Client: My target is a BlaI/MecI/CopY family transcriptional regulator from Stappiaceae, possibly just one domain of it: MEQQYAVASSRELRQQRKAAMLLELHEKITEMLVDISPKLTLDEVMIRQIIYIHDAKNIETDINSFPSFIDLNKTSINRKLNKLVELDYIKRTKKGRKYIYNTSDSVLRTEHKNEEGTDIVDPIFDQIVDMIDTLIRE

The starting nanobody is: QVQLQESGGGLVQAGGSLRLSCAASGSSFRLYSYGWYRQAPGKEREFVAAINVFGKTNYADSVKGRFTISRDNAKNTVYLQMNSLKPEDTAVYYCAVLRLFSLSAQYWGQGTQVTVSS

Backbone model:
């Protein structure tokens, strides 16, 4: 009876650790997004990240491309897109009769260097990779 | 702490080909994007090619149609196939780990020399 209980407790502890690690991963991803998103609201960050993910997958993005959990009307989405273009996070181009949105050239080519020209390491992303790697092994 | 080691550089005549390799160690290879940069003497490093986790590639205009980047997740290796080489391609070529959603480098390899003679 104690051996059976101990085995169940060990499995429950492992699942609790995985759940806690998933919450910590969510927190770390949020921290990274906040750090690279000065002057943006949560909705604006989500819209921008959808455009970035679409670009990474070769998926074209227009005003109709946003998933339903972006619970905003097109007027609100368009206003947020305009702000993202003004801040140079994304670029707008005309394709026929519609606008297409992509990652801006400046974001694609941003080099995070100090004044001496030395590369700055981004430890938040490395921490995220380490957390994912740990979750996969468990 | 990702370590990158380039190989495959050398001397080649104009019009020839080389294949560069970049072995990655100490990392979850498949979770990163990779690229190649190059630096000619007296010039700044310039972007050459990139490949992301989904296999999407990007190329500098000067190498499009001549260079092909690829990755082999089983071997933890990135490749740059360089065809139709020109003297202007002479440079030290650096493998890089790229930042998320960017072509900018986070970590660099040691570099490998490519020399294209006319």
């Amino acid at each position: 009876m104690e051996q059976q209980y101990a085995v169940a407790s060990s499995r429950e502890l492992r699942q609790q650790r995985k759940a806690a690690m998933l919450l910590e991963l969510h927190e770390k991803i949020t921290e990274m997004l906040v750090d690279i998103s000065p002057k943006l609201t949560l909705d604006e960050v989500m819209i921008r990240q959808i455009i970035y993910i679409h670009d990474a997958k070769n998926i074209e993005t227009d005003i109709n491309s946003f998933p339903s959990f972006i619970d905003l009307n097109k007027t609100s989405i368009n206003r947020k897109l305009n702000k993202l273009v003004e801040l140079d996070y994304i670029k707008r181009t005309k394709k026929g009769r519609k606008y297409i949105y992509n990652t801006s050239d400046s974001v694609l080519r941003t080099e995070h260097k100090n004044e001496e020209g030395t590369d700055i390491v981004d430890p938040i992303f490395d921490q995220i990779v380490d957390m994912i790697d740990t979750l996969i092994r468990e | 702490q990702v370590q990158l080691q380039e190989s495959g550089g050398g001397l080649v005549q104009a019009g020839g080909s080389l294949r560069l390799s970049c072995a990655a160690s100490g990392s979850s290879f498949r979770l990163y994007s990779y690229g190649w940069y190059r630096q000619a003497p007296g010039k700044e490093r310039e972007f050459v090619a990139a490949i992301n986790v989904f296999g999407k590639t990007n190329y500098a205009d000067s190498v499009k149609g001549r260079f092909t980047i690829s990755r082999d997740n089983a071997k933890n290796t990135v490749y740059l196939q360089m065809n139709s080489l020109k003297p202007e391609d002479t440079a030290v070529y650096y493998c890089a780990v790229l930042r998320l959603f960017s072509l900018s480098a986070q970590y660099w390899g040691q570099g490998t020399q490519v020399t294209v003679s006319s």

How does it sit?

Consultant: Every structure and outcome here comes from computation, with no assay behind it. Numbering is sequential along each chain, not an antibody scheme. CDR1 lies along the target helix bearing F125, D126, V129 and D133. CDR2 meets the target's D55 to N58. CDR3 touches the target's Y52 and F125, and hydrogen-bonds to its D126 and its backbone around L108 and D122.

Client: What does S28T/Y107R do?

Consultant: This variant is predicted to bind more tightly. In CDR1, S28 hydrogen-bonds to the target's D133, whereas threonine, with its extra methyl, rests against V129 and D133. In CDR3, Y107's hydrogen bond to the target's D126 becomes a salt bridge from arginine, which plausibly suits this acidic helix. Either substitution could be responsible, and both enter the parent sequence, the best design so far.

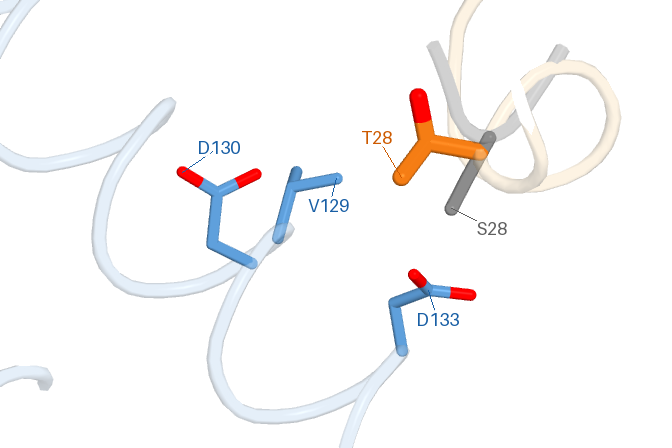
S28T beside the target's V129, D130 and D133, with the old side chain gray, the new one orange and target residues blue. Each close-up shows one of several predicted models, with close polar atoms joined by dashes; only those that persist from model to model count as bonds in the text.

Client: And K56R/L100P on that parent?

Consultant: The modelled interaction gets stronger. In CDR2, arginine keeps lysine's hydrogen bond to the target's D55 backbone but gives up contact with A56 and N58. In CDR3, proline keeps leucine's contact with the target's F125 but leaves M32. Elsewhere, the binder's F101 gains the target's A56, and its Q106 gains hydrogen bonds to D126 and the D122 backbone. Proline may stiffen the loop in a useful shape, though its effect isn't isolated. Both join the parent sequence.

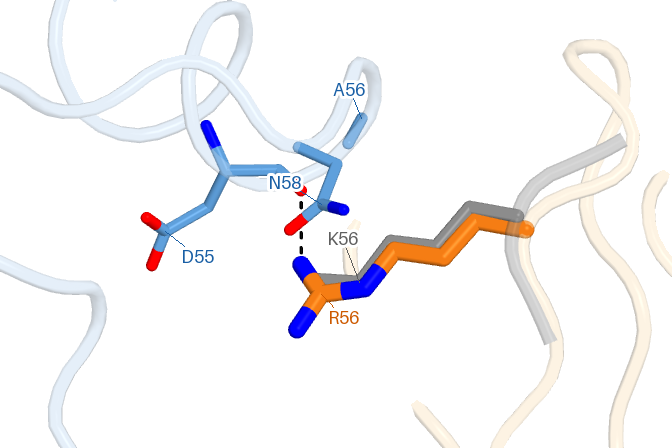
K56R with the target's D55, A56 and N58.

Client: What about L31F/Y32R in CDR1?

Consultant: It is predicted to bind more weakly, so the parent stays. Phenylalanine keeps L31's contacts with the target's V129, I132 and D133 and also reaches I136. Arginine turns Y32's hydrogen bond to the target's D126 into a salt bridge and still touches V129, but loses F125. That lost aromatic packing may outweigh the gains.

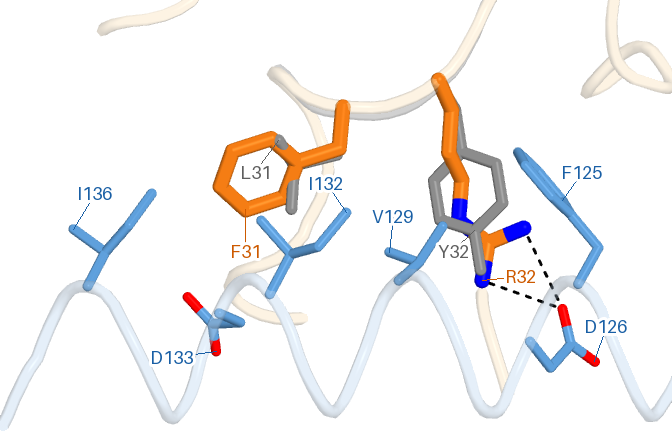
L31F/Y32R against the target's F125, D126, V129, I132, D133 and I136.

Client: How does N52D/F101L fare?

Consultant: It is a far poorer predicted binder. In the parent, CDR2's N52 hydrogen-bonds to the target's A56 backbone, and CDR3's F101 nestles against the target's Y52, I53 and A56. The variant has no reliable placement, so its contacts are unknown. Aspartate lacks asparagine's hydrogen-bond donor and leucine lacks the ring; either could matter.

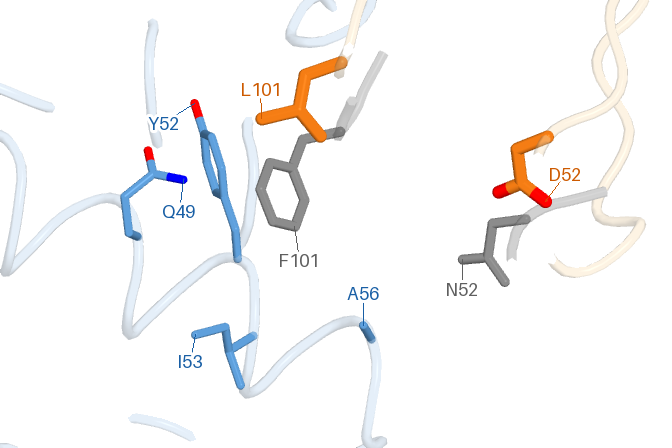
N52D/F101L near the target's Q49, Y52, I53 and A56.

Client: What happens with S27E/Y32F?

Consultant: The modelled interaction gets much weaker, and the nanobody's position becomes uncertain. The parent's S27, in CDR1, hydrogen-bonds to the target's D133 and R137, so glutamate might suit the arginine yet repel the aspartate. Phenylalanine keeps Y32's ring but lacks the hydroxyl for bonding to the target's D126.

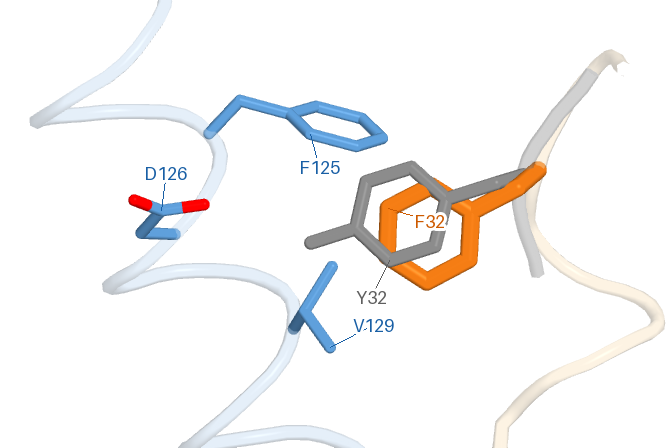
Y32F with the target's F125, D126 and V129.

Client: And F101E/S102N in CDR3?

Consultant: That pair is computed to be strongly unfavorable, with no trustworthy arrangement to inspect. Glutamate brings a charge where F101 covers a largely hydrophobic patch. The parent's S102 hydrogen-bonds to the target's L108 backbone, and the larger asparagine may not fit that geometry.

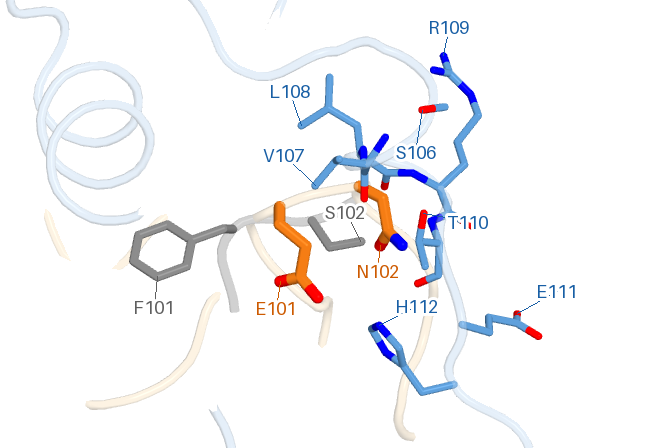
F101E/S102N laid onto the parent's pose, near the target's V107, L108, R109 and T110.

Client: What does S102D/L103T give?

Consultant: A much poorer predicted binder, which finds no convincing position. In the parent, both residues bond to the target's L108 backbone, L103 through its own backbone. Aspartate cannot donate a hydrogen bond as serine can. Threonine could in principle keep the backbone bond, but its branching may alter the loop.

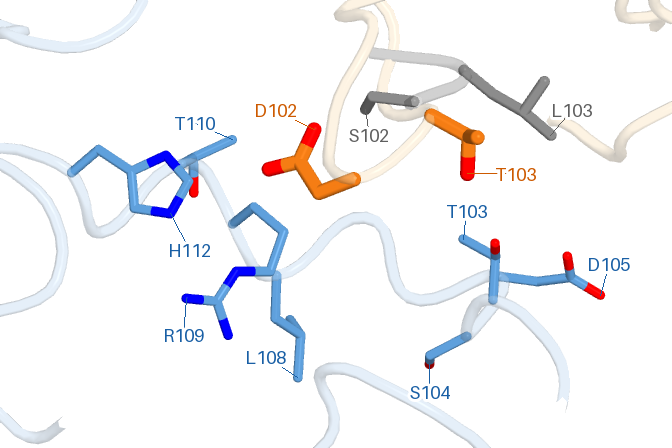
S102D/L103T near the target's L108, R109 and T110.

Client: How about S27D/F101I?

Consultant: It is predicted to bind far more weakly. Aspartate forms a salt bridge with the target's R137 but loses S27's bond to D133. Isoleucine touches the target's Y52 without reaching I53 or A56 as F101 does. The binder's R99 also stops packing against the target's D122, and S102 loses its bond to L108. This suggests a loosened CDR3 that the new salt bridge cannot offset.

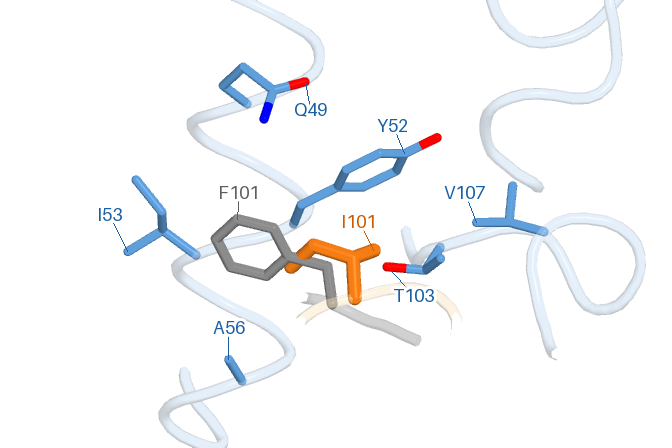
F101I with the target's Y52, I53 and A56.

Client: What if Y32F/S102N are combined?

Consultant: The modelled interaction is much weaker, and the docking is unresolved. Both positions lose a hydroxyl, which in the parent bonds to the target's D126 and L108 backbone, respectively. Those bonds may be important, but neither substitution is seen alone.

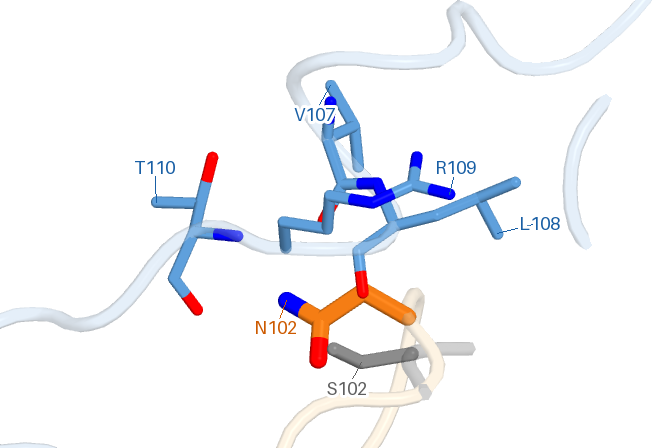
S102N laid onto the parent's pose, beside the target's V107, L108, R109 and T110.

Client: And N52Q/F101L?

Consultant: This is computed to be very unfavorable, leaving no dependable structure. Glutamine keeps the amide with which N52 bonds to the target's A56 backbone, but holds it farther out. Because F101L also accompanies N52D, losing the ring could explain both results, though the binder's position 52 may contribute.

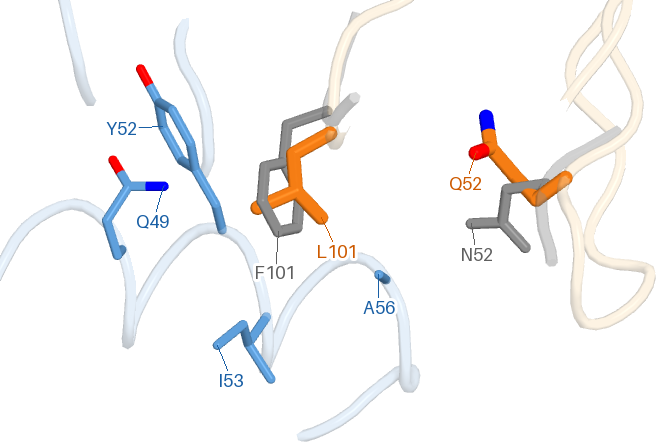
N52Q/F101L near the target's Y52, I53 and A56.

Client: What is the outcome for L31A/F101K?

Consultant: Predicted binding is far weaker, with no clear placement. Alanine is probably too short to replace L31 against the target's V129, I132 and D133. Lysine puts a flexible, charged chain where F101 meets the target's Y52, I53 and A56. Both could cost hydrophobic packing.

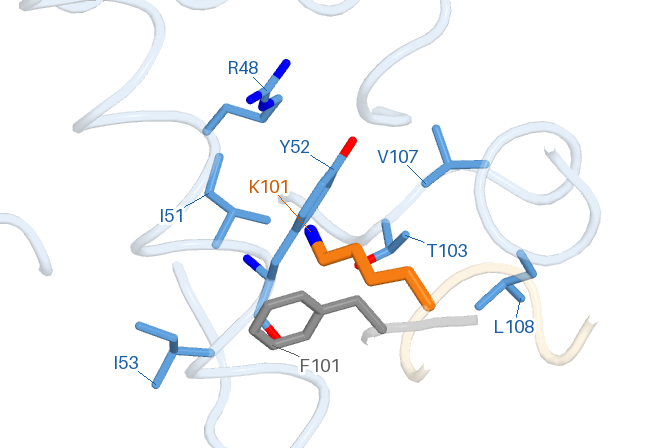
F101K laid onto the parent's pose, near the target's Y52, I53 and V107.

Client: How does R99I/F101W compare?

Consultant: It is a much poorer predicted binder, and its orientation is uncertain. The parent's R99, in CDR3, forms salt bridges with the target's E111, D119 and D122, which isoleucine cannot make. Tryptophan keeps the binder's position 101 aromatic but is bulkier. With the charge removed too, I cannot say whether the larger ring is tolerated.

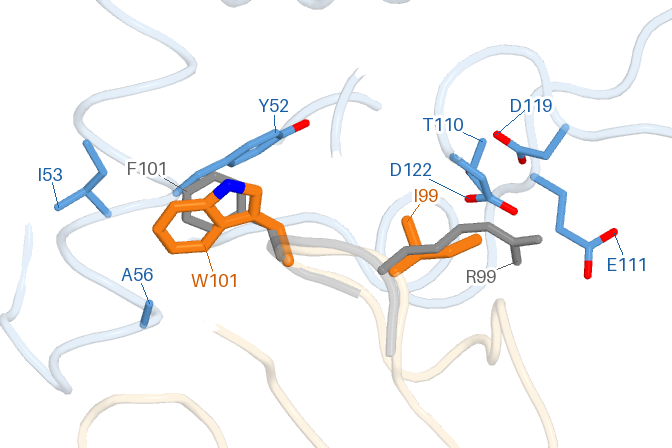
R99I/F101W laid onto the parent's pose, with the target's Y52, I53, A56, E111, D119 and D122.

Client: What about L31F/S104D?

Consultant: The modelled interaction weakens sharply, and no credible complex emerges. The parent's S104, in CDR3, pairs backbone to backbone with the target's L108, touches R109 and bonds to the T110 backbone. Aspartate may disturb that close fit. L31F does sit on the target's helix when paired with Y32R, so I suspect S104D more, without proof.

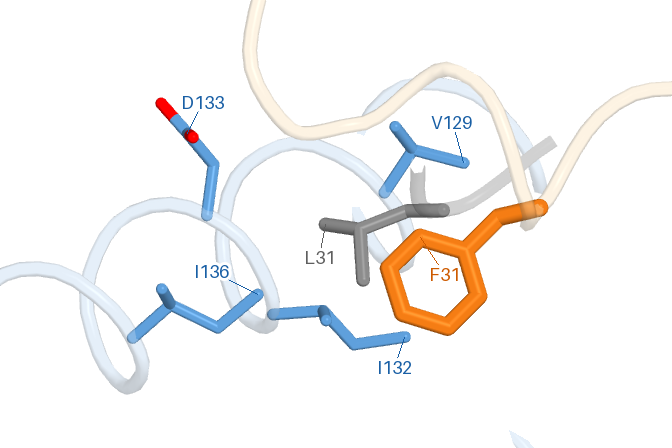
L31F with the target's V129, I132, D133 and I136.

Client: And Y32R/N52D together?

Consultant: They are predicted to bind much more weakly, without a settled position. Arginine removes the ring that lies against the target's F125, and aspartate removes the amide that bonds to its A56 backbone. Y32R costs less alongside L31F, which hints that N52D does harm, although the combination could be responsible.

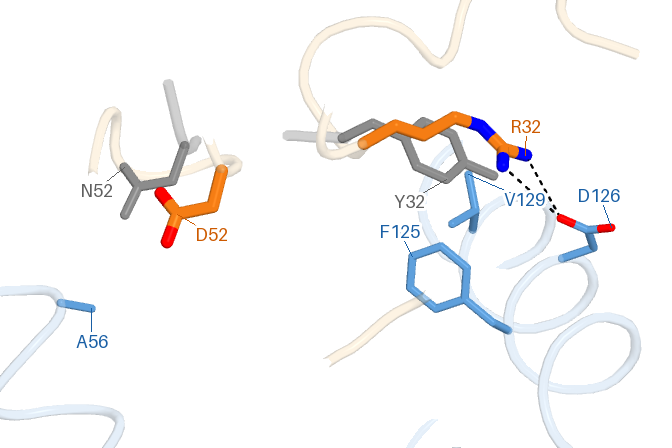
Y32R/N52D near the target's A56, F125, D126 and V129.

Client: What does N52Y/P100L do?

Consultant: It is computed to be highly unfavorable, and its contacts cannot be read reliably. Tyrosine is much larger than N52 and may crowd the target's A56. Replacing P100, which rests on the target's F125, restores the starting leucine. Earlier designs dock with that leucine, so the reversion alone seems an unlikely explanation.

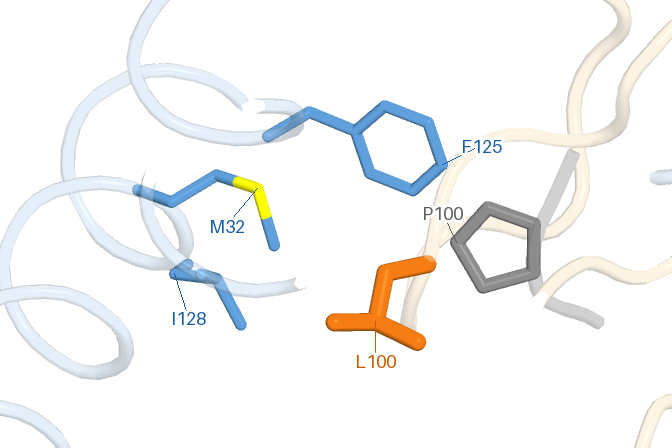
P100L with the target's M32, F125 and I128.

Client: And S27H/T28Q in CDR1?

Consultant: This variant is a far poorer predicted binder. Histidine keeps S27's bond to the target's D133 but loses R137. Glutamine keeps T28's contacts with the target's V129 and D133 and adds a hydrogen bond to D130. Farther away, the binder's F101 loses the target's A56. The larger side chains may shift the nanobody, but these modest contact changes don't explain so large a drop.

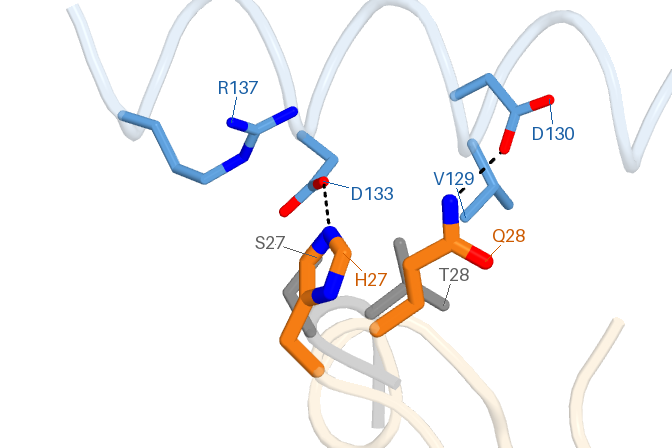
S27H/T28Q with the target's V129, D130, D133 and R137.

Client: Which design comes out best overall?

Consultant: The parent carrying S28T/K56R/L100P/Y107R. It is predicted to bind far more tightly than the start, with moderate confidence in the modelled interface. Its sequence is: QVQLQESGGGLVQAGGSLRLSCAASGSTFRLYSYGWYRQAPGKEREFVAAINVFGRTNYADSVKGRFTISRDNAKNTVYLQMNSLKPEDTAVYYCAVLRPFSLSAQRWGQGTQVTVSS

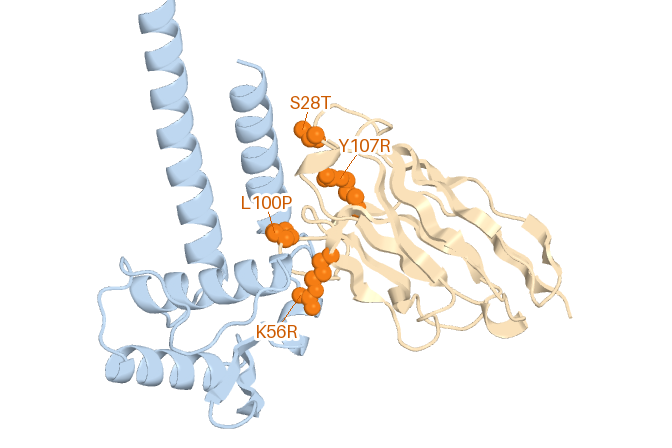
The final complex, with the target pale blue, the binder pale orange and side chains that differ from the start as orange spheres.

Client: So what does this target want from a binder?

Consultant: The predictions favor positive charge facing its acidic residues: the binder's R99 toward E111, D119 and D122, and R107 toward D126. They favor hydrophobic packing on its F125, V129 and I132 from the binder's P100, Y32 and L31, with small hydroxyl-bearing residues at binder positions 27 and 28 near D133.

On its Y52, I53 and A56 patch, they favor the binder's F101, with N52 and R56 bonding to the target backbone nearby. Along the target's L108 to T110 backbone, they favor serines at binder positions 102 and 104, flanking L103.

They disfavor variants that replace F101, N52, Y32 or R99, or that put larger or acidic side chains at binder positions 27, 102 or 104. An extra salt bridge or hydrogen bond does not guarantee a predicted gain when existing contacts are lost. Since all substitutions come in pairs, each single-position preference remains an inference.